Designing a minibinder against a Bacteroidota cupin

A histidine flanked by lysines marks the site studied here, on a cupin domain-containing protein from Bacteroidota. Around it, strands and loops mix hydrophobic side chains with exposed backbone. The binder is a helical protein of 73 residues. All structures and outcomes here are computed, and none comes from an experiment.

Target sequence: MNIAKEITFNVDKPFVLPIRKTETVHIFALGLLKEQIFAKHKTQIPALLVVLQGSILFRINSEEIRLAALDTYQIPIDTEHDVTGLDEENIFMITKEKA

Starting binder: MSADERRARAVIARGTKKLPSKAERQELATALGSVVAPVLKRLLRELRASPKRDRPSTKAVIDVVEFRLATAD

Modelled complex:
Amino acid sequence: MNIAKEITFNVDKPFVLPIRKTETVHIFALGLLKEQIFAKHKTQIPALLVVLQGSILFRINSEEIRLAALDTYQIPIDTEHDVTGLDEENIFMITKEKA
Amino acid sequence: MSADERRARAVIARGTKKLPSKAERQELATALGSVVAPVLKRLLRELRASPKRDRPSTKAVIDVVEFRLATAD
């Protein structure tokens, strides 16, 4: 599987690409066009965000953090956050792993 | 019924009546943002079983619920 080839960017909505889901692991990728938003949410499972292509604005706790390709961010549990695409075509991966 | 599920159901009911705008779809996605997968699966089953399931407004709501389910705990 090639993540970039499997993602279809859509002007109307973000694209989610499932990668792996087990009882303890959930991995998926998001495709965002410029200004598209992965709407505010939170999780009870620790998550690692990795930017694969482009750059994103990560908003958490009233902070805005710019992340570019190959940057990572450890998303804390129970904390609301959202993601906005900054480049024309942006891809990031989320890995959730239960302890 | 949790407060999260009650809020989600209210936003879903509104979104199925009239085709939601981009902003309204994001509001729905935000309302679903802490709803766990079993509840999302139940909501999706109810939407797909509705006689109104083929309306454009209902299809738009289903898309948002499916997106949230794909990223949910």

At the start, the binder's second helix lies along the target's Lys40 and Lys42, its fourth helix covers the target's Val16, Phe28 and Phe38, and its tail reaches the target's Lys96. Each mutant is compared with the parent, the best design up to that point.

After R68M, in the fourth helix, the binder is predicted to hold the target more loosely than the parent does. The arginine hydrogen-bonds to the backbone of the target's Ala39 and Lys40 and rests against His41. Methionine cannot donate such bonds and finds no lasting partner, while the binder's Ser34 leaves the target's Lys42. These losses may matter in this parent, without showing that arginine is generally required.

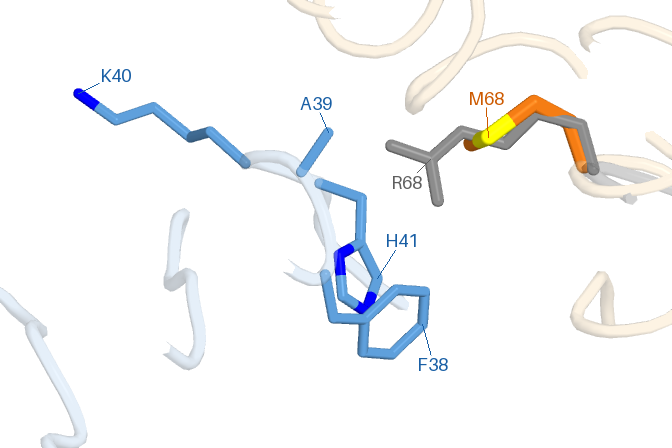
R68M beside the target's Phe38, Ala39, Lys40 and His41, with the old side chain gray, the new one orange and target residues blue. Throughout, dashed lines are the polar contacts of just the one model drawn; a bond that most other predictions lack is treated as absent in the text.

The model suggests that G33L+A70H leaves affinity far lower than before. In the parent, the binder's Gly33 makes a backbone hydrogen bond with the target's Lys42, and its Ala70 sits against the target's Val16, with a backbone bond to His26. The mutant cannot be placed reliably. Crowding is plausible, since both small residues grow, but neither edit can be singled out.

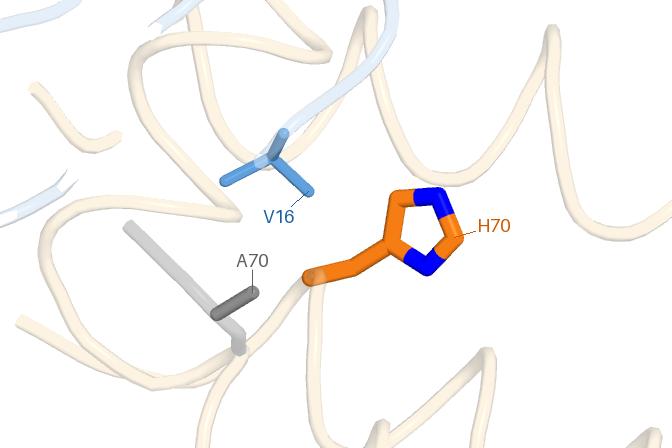
A70H near the target's Val16, with the mutant laid onto the earlier design's pose.

With F67M in place, the binder appears in the model to match the parent. The fourth-helix phenylalanine covers the target's Pro14, Val16, Leu30 and Phe38, and methionine keeps all but Leu30. The binder's Arg68 also loses its bond to the target's Lys40. A flexible hydrophobic chain seems an adequate substitute for the ring, and the parent is retained.

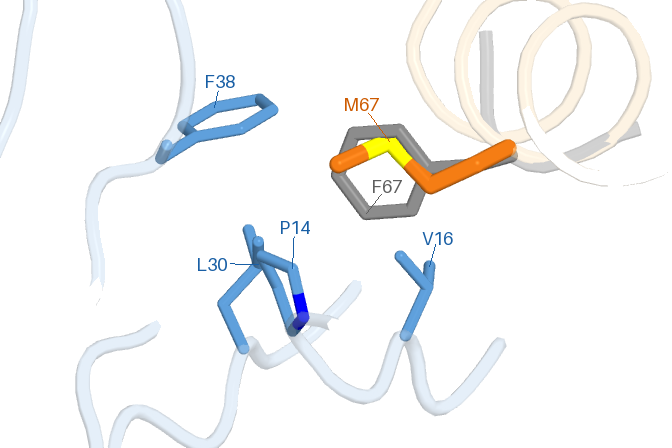
F67M among the target's Pro14, Val16, Leu30 and Phe38.

Q26L+V36T improves predicted affinity and becomes the parent. In the binder's second helix, Gln26 only grazes the target's Ile37 and Ala39, whereas leucine settles against both. Loop position 36 has no persistent contact before or after. The binder's Arg68 gains contact with the target's Ala39, and its Ser34 leaves the target's Lys42. Burying leucine on a nonpolar patch is the likelier benefit, although the edits are not separated.

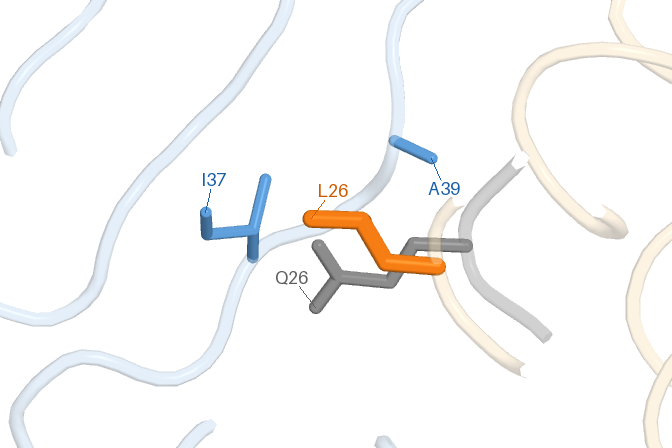
Q26L against the target's Ile37 and Ala39.

After T30R+G33Y, both in the second helix, the modelled hold on the target is much looser. The binder's Thr30 rests on the target's Lys40, but arginine merely brushes Ala39 and Lys40. Gly33, only lightly engaged with the target's Lys40 to Lys42 in this parent, becomes a tyrosine against His41. The binder's Arg68 loses its bonds to the target backbone. Added bulk and positive charge beside a lysine could each be responsible.

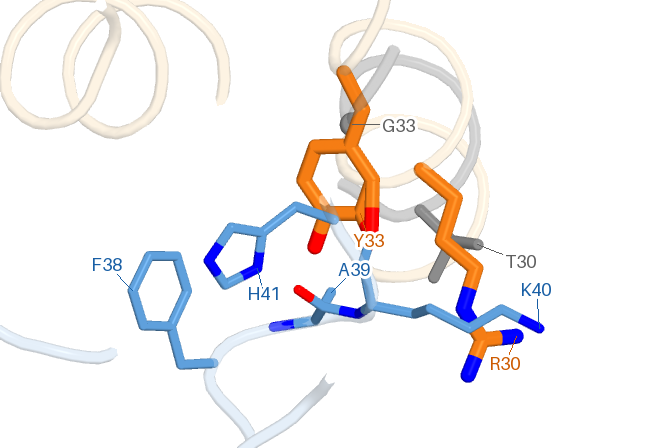
T30R+G33Y beside the target's Phe38, Ala39, Lys40 and His41.

The model suggests that A70S+D73W lowers affinity. Serine loosens the contacts of the binder's Ala70 with the target's Val16 and His26. The terminal Asp73, here only lightly touching the target's Lys21, Ile45 and Lys96, becomes a tryptophan spread over Thr24 to His26, Ile45, Lys96 and Lys98. The binder's Ser34 regains the target's Lys42, while its Phe67 leaves Leu30. The broader contact may fail to compensate for removing an acid from among lysines.

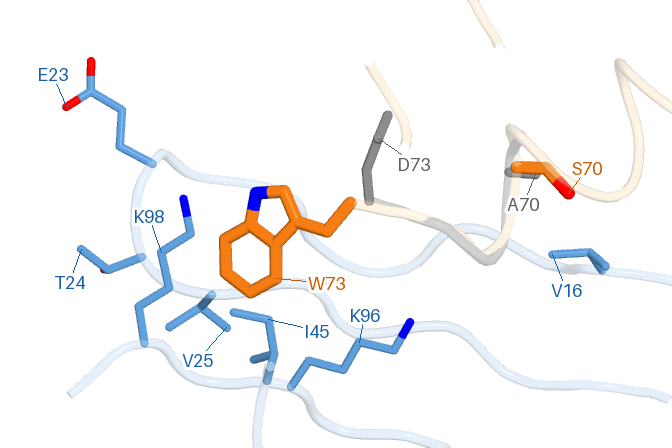
A70S+D73W with the target's Val16, Thr24, Val25, Ile45, Lys96 and Lys98.

With R25K+D73Q in place, the binder is expected to underperform the parent. Its second-helix Arg25 grazes the target's Asp12, and lysine loses even that. Glutamine at the binder's terminus lies against the target's Ile45 but carries no charge to complement Lys21 or Lys96. The loss of the acid is again a candidate, though the edit at 25 may contribute.

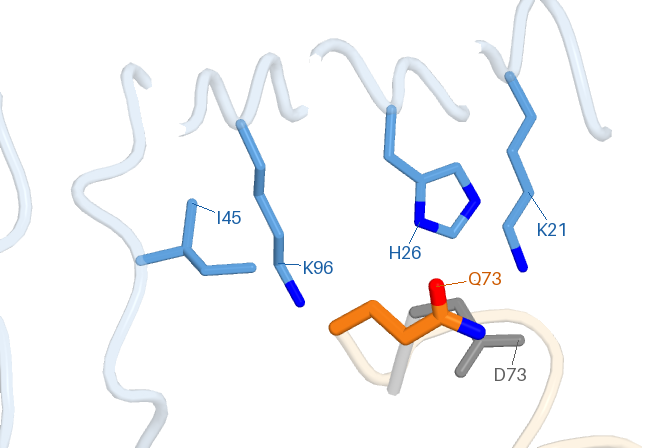
D73Q near the target's Lys21, His26, Ile45 and Lys96.

A29S+R68G leaves predicted affinity about as it is, and the parent stays. Binder position 29, in the second helix, skims the target's Ala39 as either residue. Glycine at 68 gives up all of the arginine's contacts with the target's Ala39, Lys40 and His41. Those interactions therefore look dispensable here, and the contacts do not explain why methionine fares worse in the earlier parent.

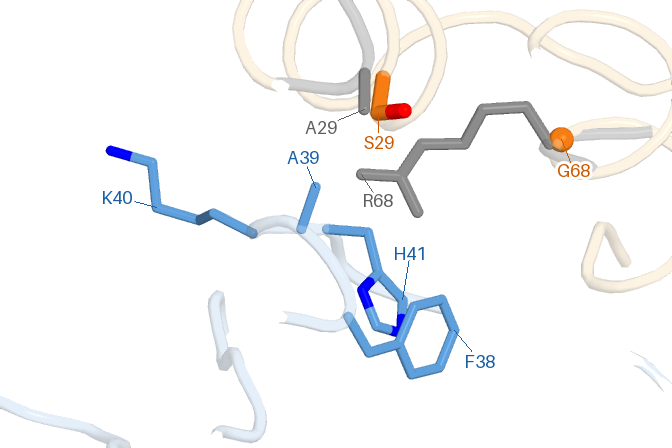
A29S+R68G beside the target's Phe38, Ala39, Lys40 and His41.

After K18E+A29E, the binder is predicted to hold the target more tightly, and this mutant becomes the parent. Loop position 18 stays clear of the target, and Glu29 adds only glancing contact with the target's Pro14 and Ile37 to that with Ala39. The binder's Arg25 moves against the target's like-charged Lys13, and its Arg68 stops resting on Ala39. These contacts explain little, though a more negative binder may suit a lysine-rich site.

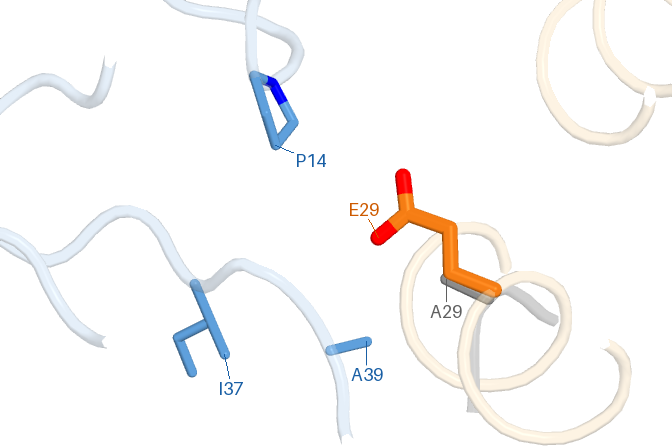
A29E near the target's Pro14, Ile37 and Ala39.

The model suggests that T71Y, in the fourth helix, raises affinity, and the edit is carried forward. Threonine touches the target's Val16, Phe28 and Phe38. Tyrosine trades Val16 for His41 and keeps the backbone hydrogen bond to Lys96, so the gain plausibly comes from seating a ring among aromatic side chains. The binder's Ser34 gains a hydrogen bond to the target's Glu80, while its Phe67 withdraws from Leu30 and Phe38 and its Arg68 releases Ala39.

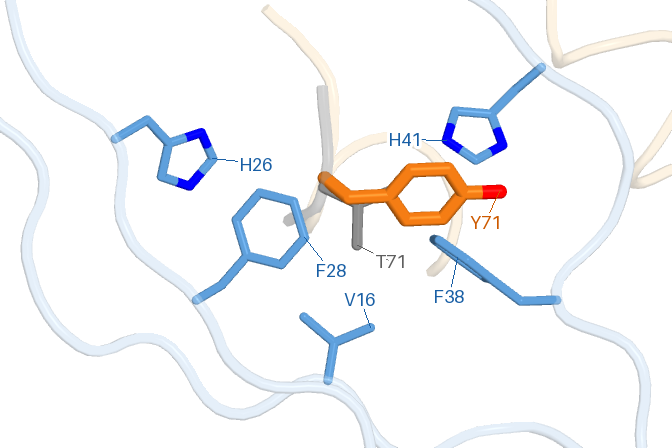
T71Y among the target's Val16, His26, Phe28, Phe38 and His41.

With F67W in place, the binder appears in the model to fall short of the parent. Phenylalanine now covers the target's Pro14 and Val16. Tryptophan adds Lys13, Phe38 and a hydrogen bond to the Pro14 backbone, and the binder's Tyr71 reaches the target's Val16. These gains do not explain the decline, although the larger ring may be awkward to accommodate.

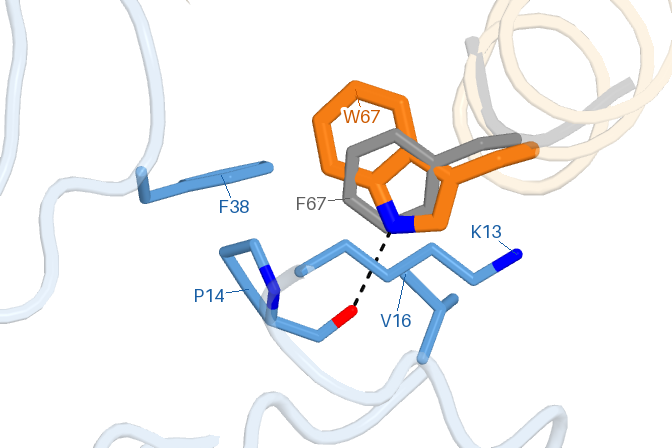
F67W against the target's Lys13, Pro14, Val16 and Phe38.

D63P+A70W sharply weakens predicted affinity. Proline removes the salt bridge from the binder's Asp63 to the target's Lys13 and may distort the fourth helix. Tryptophan at 70 extends beyond the target's Val16 to Pro18, His26 and Phe28. The binder's Arg68 gains a bond to the target's Lys42 backbone, but its Phe67 leaves Pro14 and its Asp73 loses contact with Thr43 and the salt bridge to Lys96. Either edit could be unsettling this end of the binder.

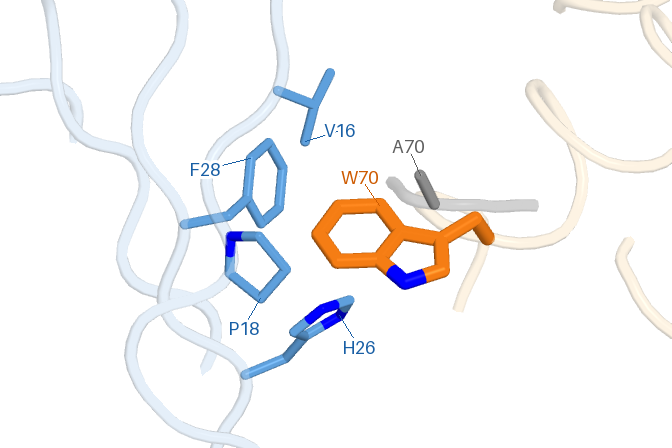
A70W against the target's Val16, Pro18, His26 and Phe28.

After G33D, the binder is expected to hold the target far more loosely. Aspartate lies against the target's His41, but the glycine's backbone bond with Lys42 is gone. The binder's Leu26 also leaves the target's Ile37 and Ala39, and its Thr30 leaves Lys40. This single edit suggests that a side chain here pushes the second helix away, consistent with the earlier leucine and tyrosine mutants.

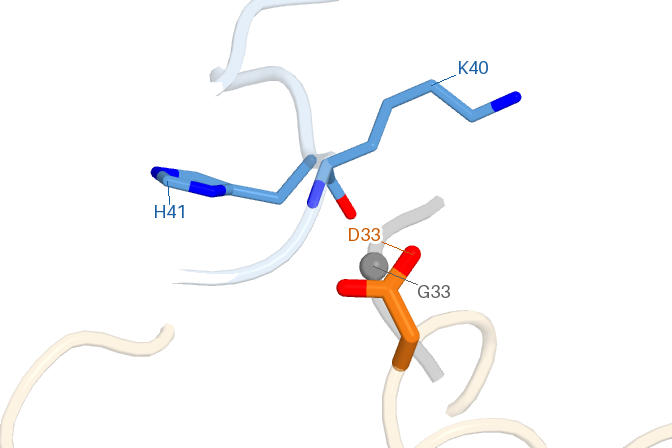
G33D beside the target's Lys40 and His41.

The model suggests that E29A+S34M leaves affinity where it was, so neither edit is kept. Binder position 29 grazes the target's Ala39 and Lys40 either way. In the adjoining loop, methionine exchanges the serine's hydrogen bond to the target's Glu80 for packing along Lys40, His41, Lys42 and Glu80. The binder's Arg25 no longer sits close to the charge of the target's Lys13. Gains and losses may simply balance.

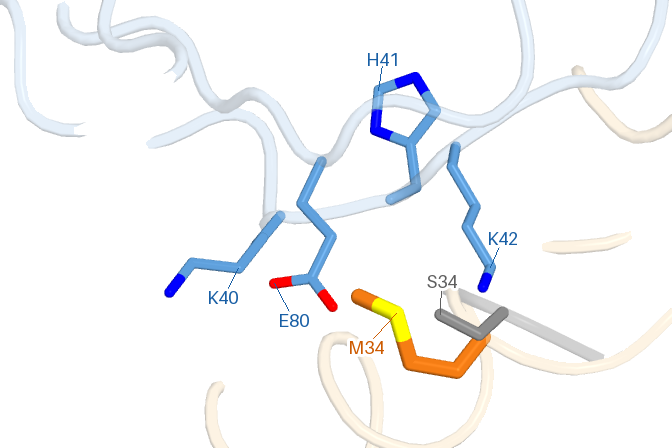
S34M among the target's Lys40, His41, Lys42 and Glu80.

With A72P+D73N in the tail, the binder is predicted to fall far behind the parent. There, the binder's Ala72 makes a backbone bond to the target's His26, while its Asp73 hydrogen-bonds to Thr43 and the Gln44 backbone, touches Ile45 and forms a salt bridge with Lys96. The model finds no dependable arrangement for the mutant. Proline restricts the backbone and asparagine removes a charge, and either could dislodge the tail.

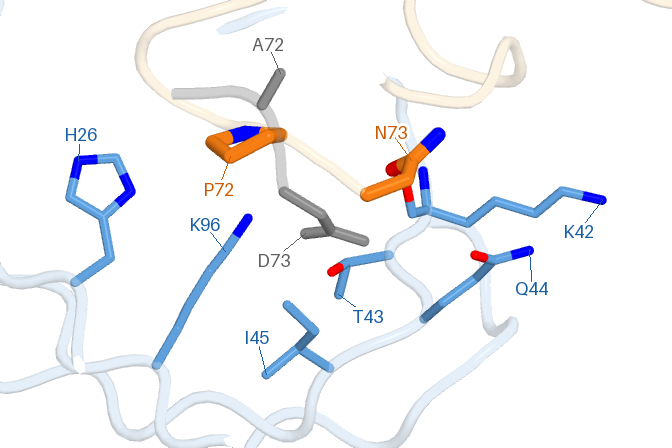
A72P+D73N near the target's His26, Thr43, Gln44, Ile45 and Lys96.

A70S alone leaves predicted affinity essentially as it is and is not kept. The alanine rests on the target's Val16, whereas serine only brushes Val16 and His26. A small polar residue is thus tolerated. This points toward D73W as the liability in the earlier pair, although the parent has since changed.

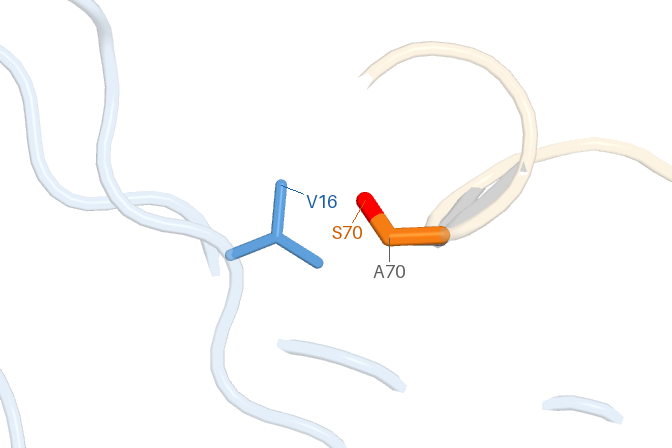
A70S beside the target's Val16.

After E29L, the modelled grip on the target is looser. Glutamate skims the target's Ala39 and Lys40, while leucine presses on Ala39. The binder's Arg25 moves away from the charge of the target's Lys13, and its Ser34 loses the bond to Glu80. Since alanine is tolerated alongside S34M, lost charge is an incomplete explanation, and leucine may also shift the helix.

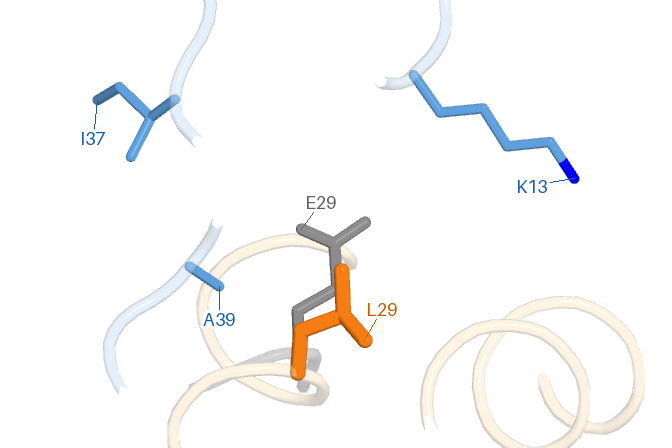
E29L near the target's Lys13, Ile37 and Ala39.

The model suggests that L26F+A70D leaves affinity unchanged, and the parent stands. Phenylalanine covers the target's Ile37 and Ala39 as leucine does, and aspartate keeps the alanine's contact with the target's Val16. Unless opposing effects cancel, binder position 26 accepts either hydrophobic shape and position 70 accepts a short acid.

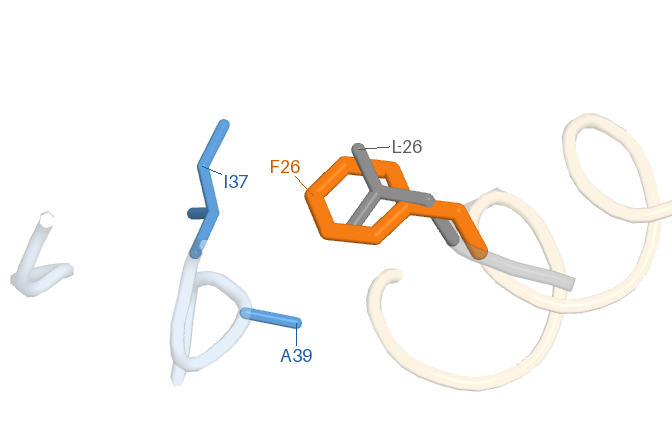
L26F against the target's Ile37 and Ala39.

With E29G+Y71T in place, the binder is predicted to underperform the parent by a wide margin. Glycine still grazes the target's Ala39 and Lys40, and threonine gives up the target's His41 for Val16. The binder's Phe67 regains the target's Leu30 and Phe38 and its Asp63 leans on Lys13, but its Arg25 leaves that lysine's charge and its Ser34 loses Glu80. Reversing a favorable edit probably accounts for part of the drop, and glycine may also destabilize the second helix.

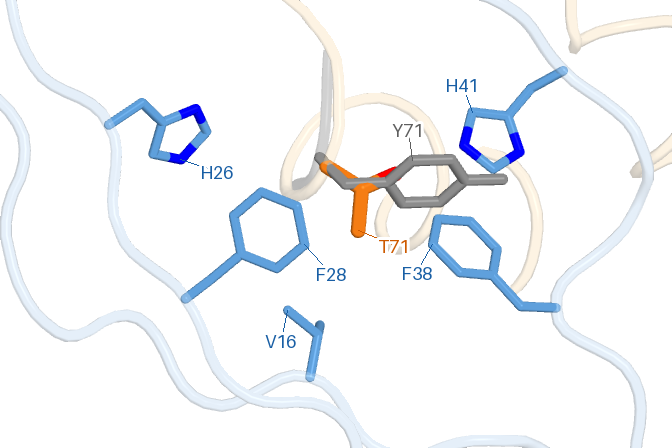
Y71T among the target's Val16, His26, Phe28, Phe38 and His41.

The best design overall carries K18E+Q26L+A29E+V36T+T71Y. It is predicted to bind far better than the starting design, and its interface is modelled with confidence.

Final binder: MSADERRARAVIARGTKELPSKAERLELETALGSVTAPVLKRLLRELRASPKRDRPSTKAVIDVVEFRLAYAD

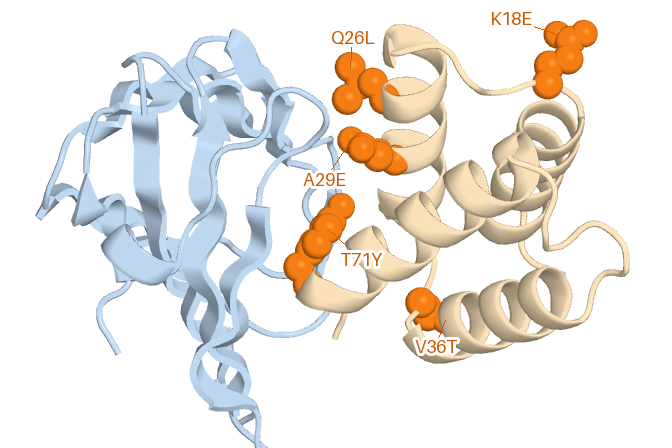
The whole final complex, with the target pale blue, the binder pale orange and side chains that differ from the start shown as orange spheres.

The predictions favor a binder that sets an aromatic ring at position 71 among the target's Phe28, Phe38 and His41, with tyrosine preferred to threonine. They favor phenylalanine or methionine at binder position 67 over the target's Pro14 and Val16, and leucine or phenylalanine at 26 over the target's Ile37 and Ala39. Binder position 33 is best left as glycine, which lets its backbone meet the target's Lys42 while the binder's Thr30 rests on the target's Lys40. Position 70 suits a short side chain, whether alanine, serine or aspartate.

Negative charge also appears welcome. The binder's Asp63 pairs with the target's Lys13 and its Asp73 with the target's Lys96, and the glutamates at binder positions 18 and 29 help as a pair, though the evidence for all of these acids comes mainly from combined edits. The predictions argue against side chains at binder position 33, tryptophan at 67 and leucine at 29. With less certainty, they also disfavor large rings at 70, proline at 63 or 72, and removing the terminal acid. On this target, additional contacts alone are a poor guide to predicted affinity.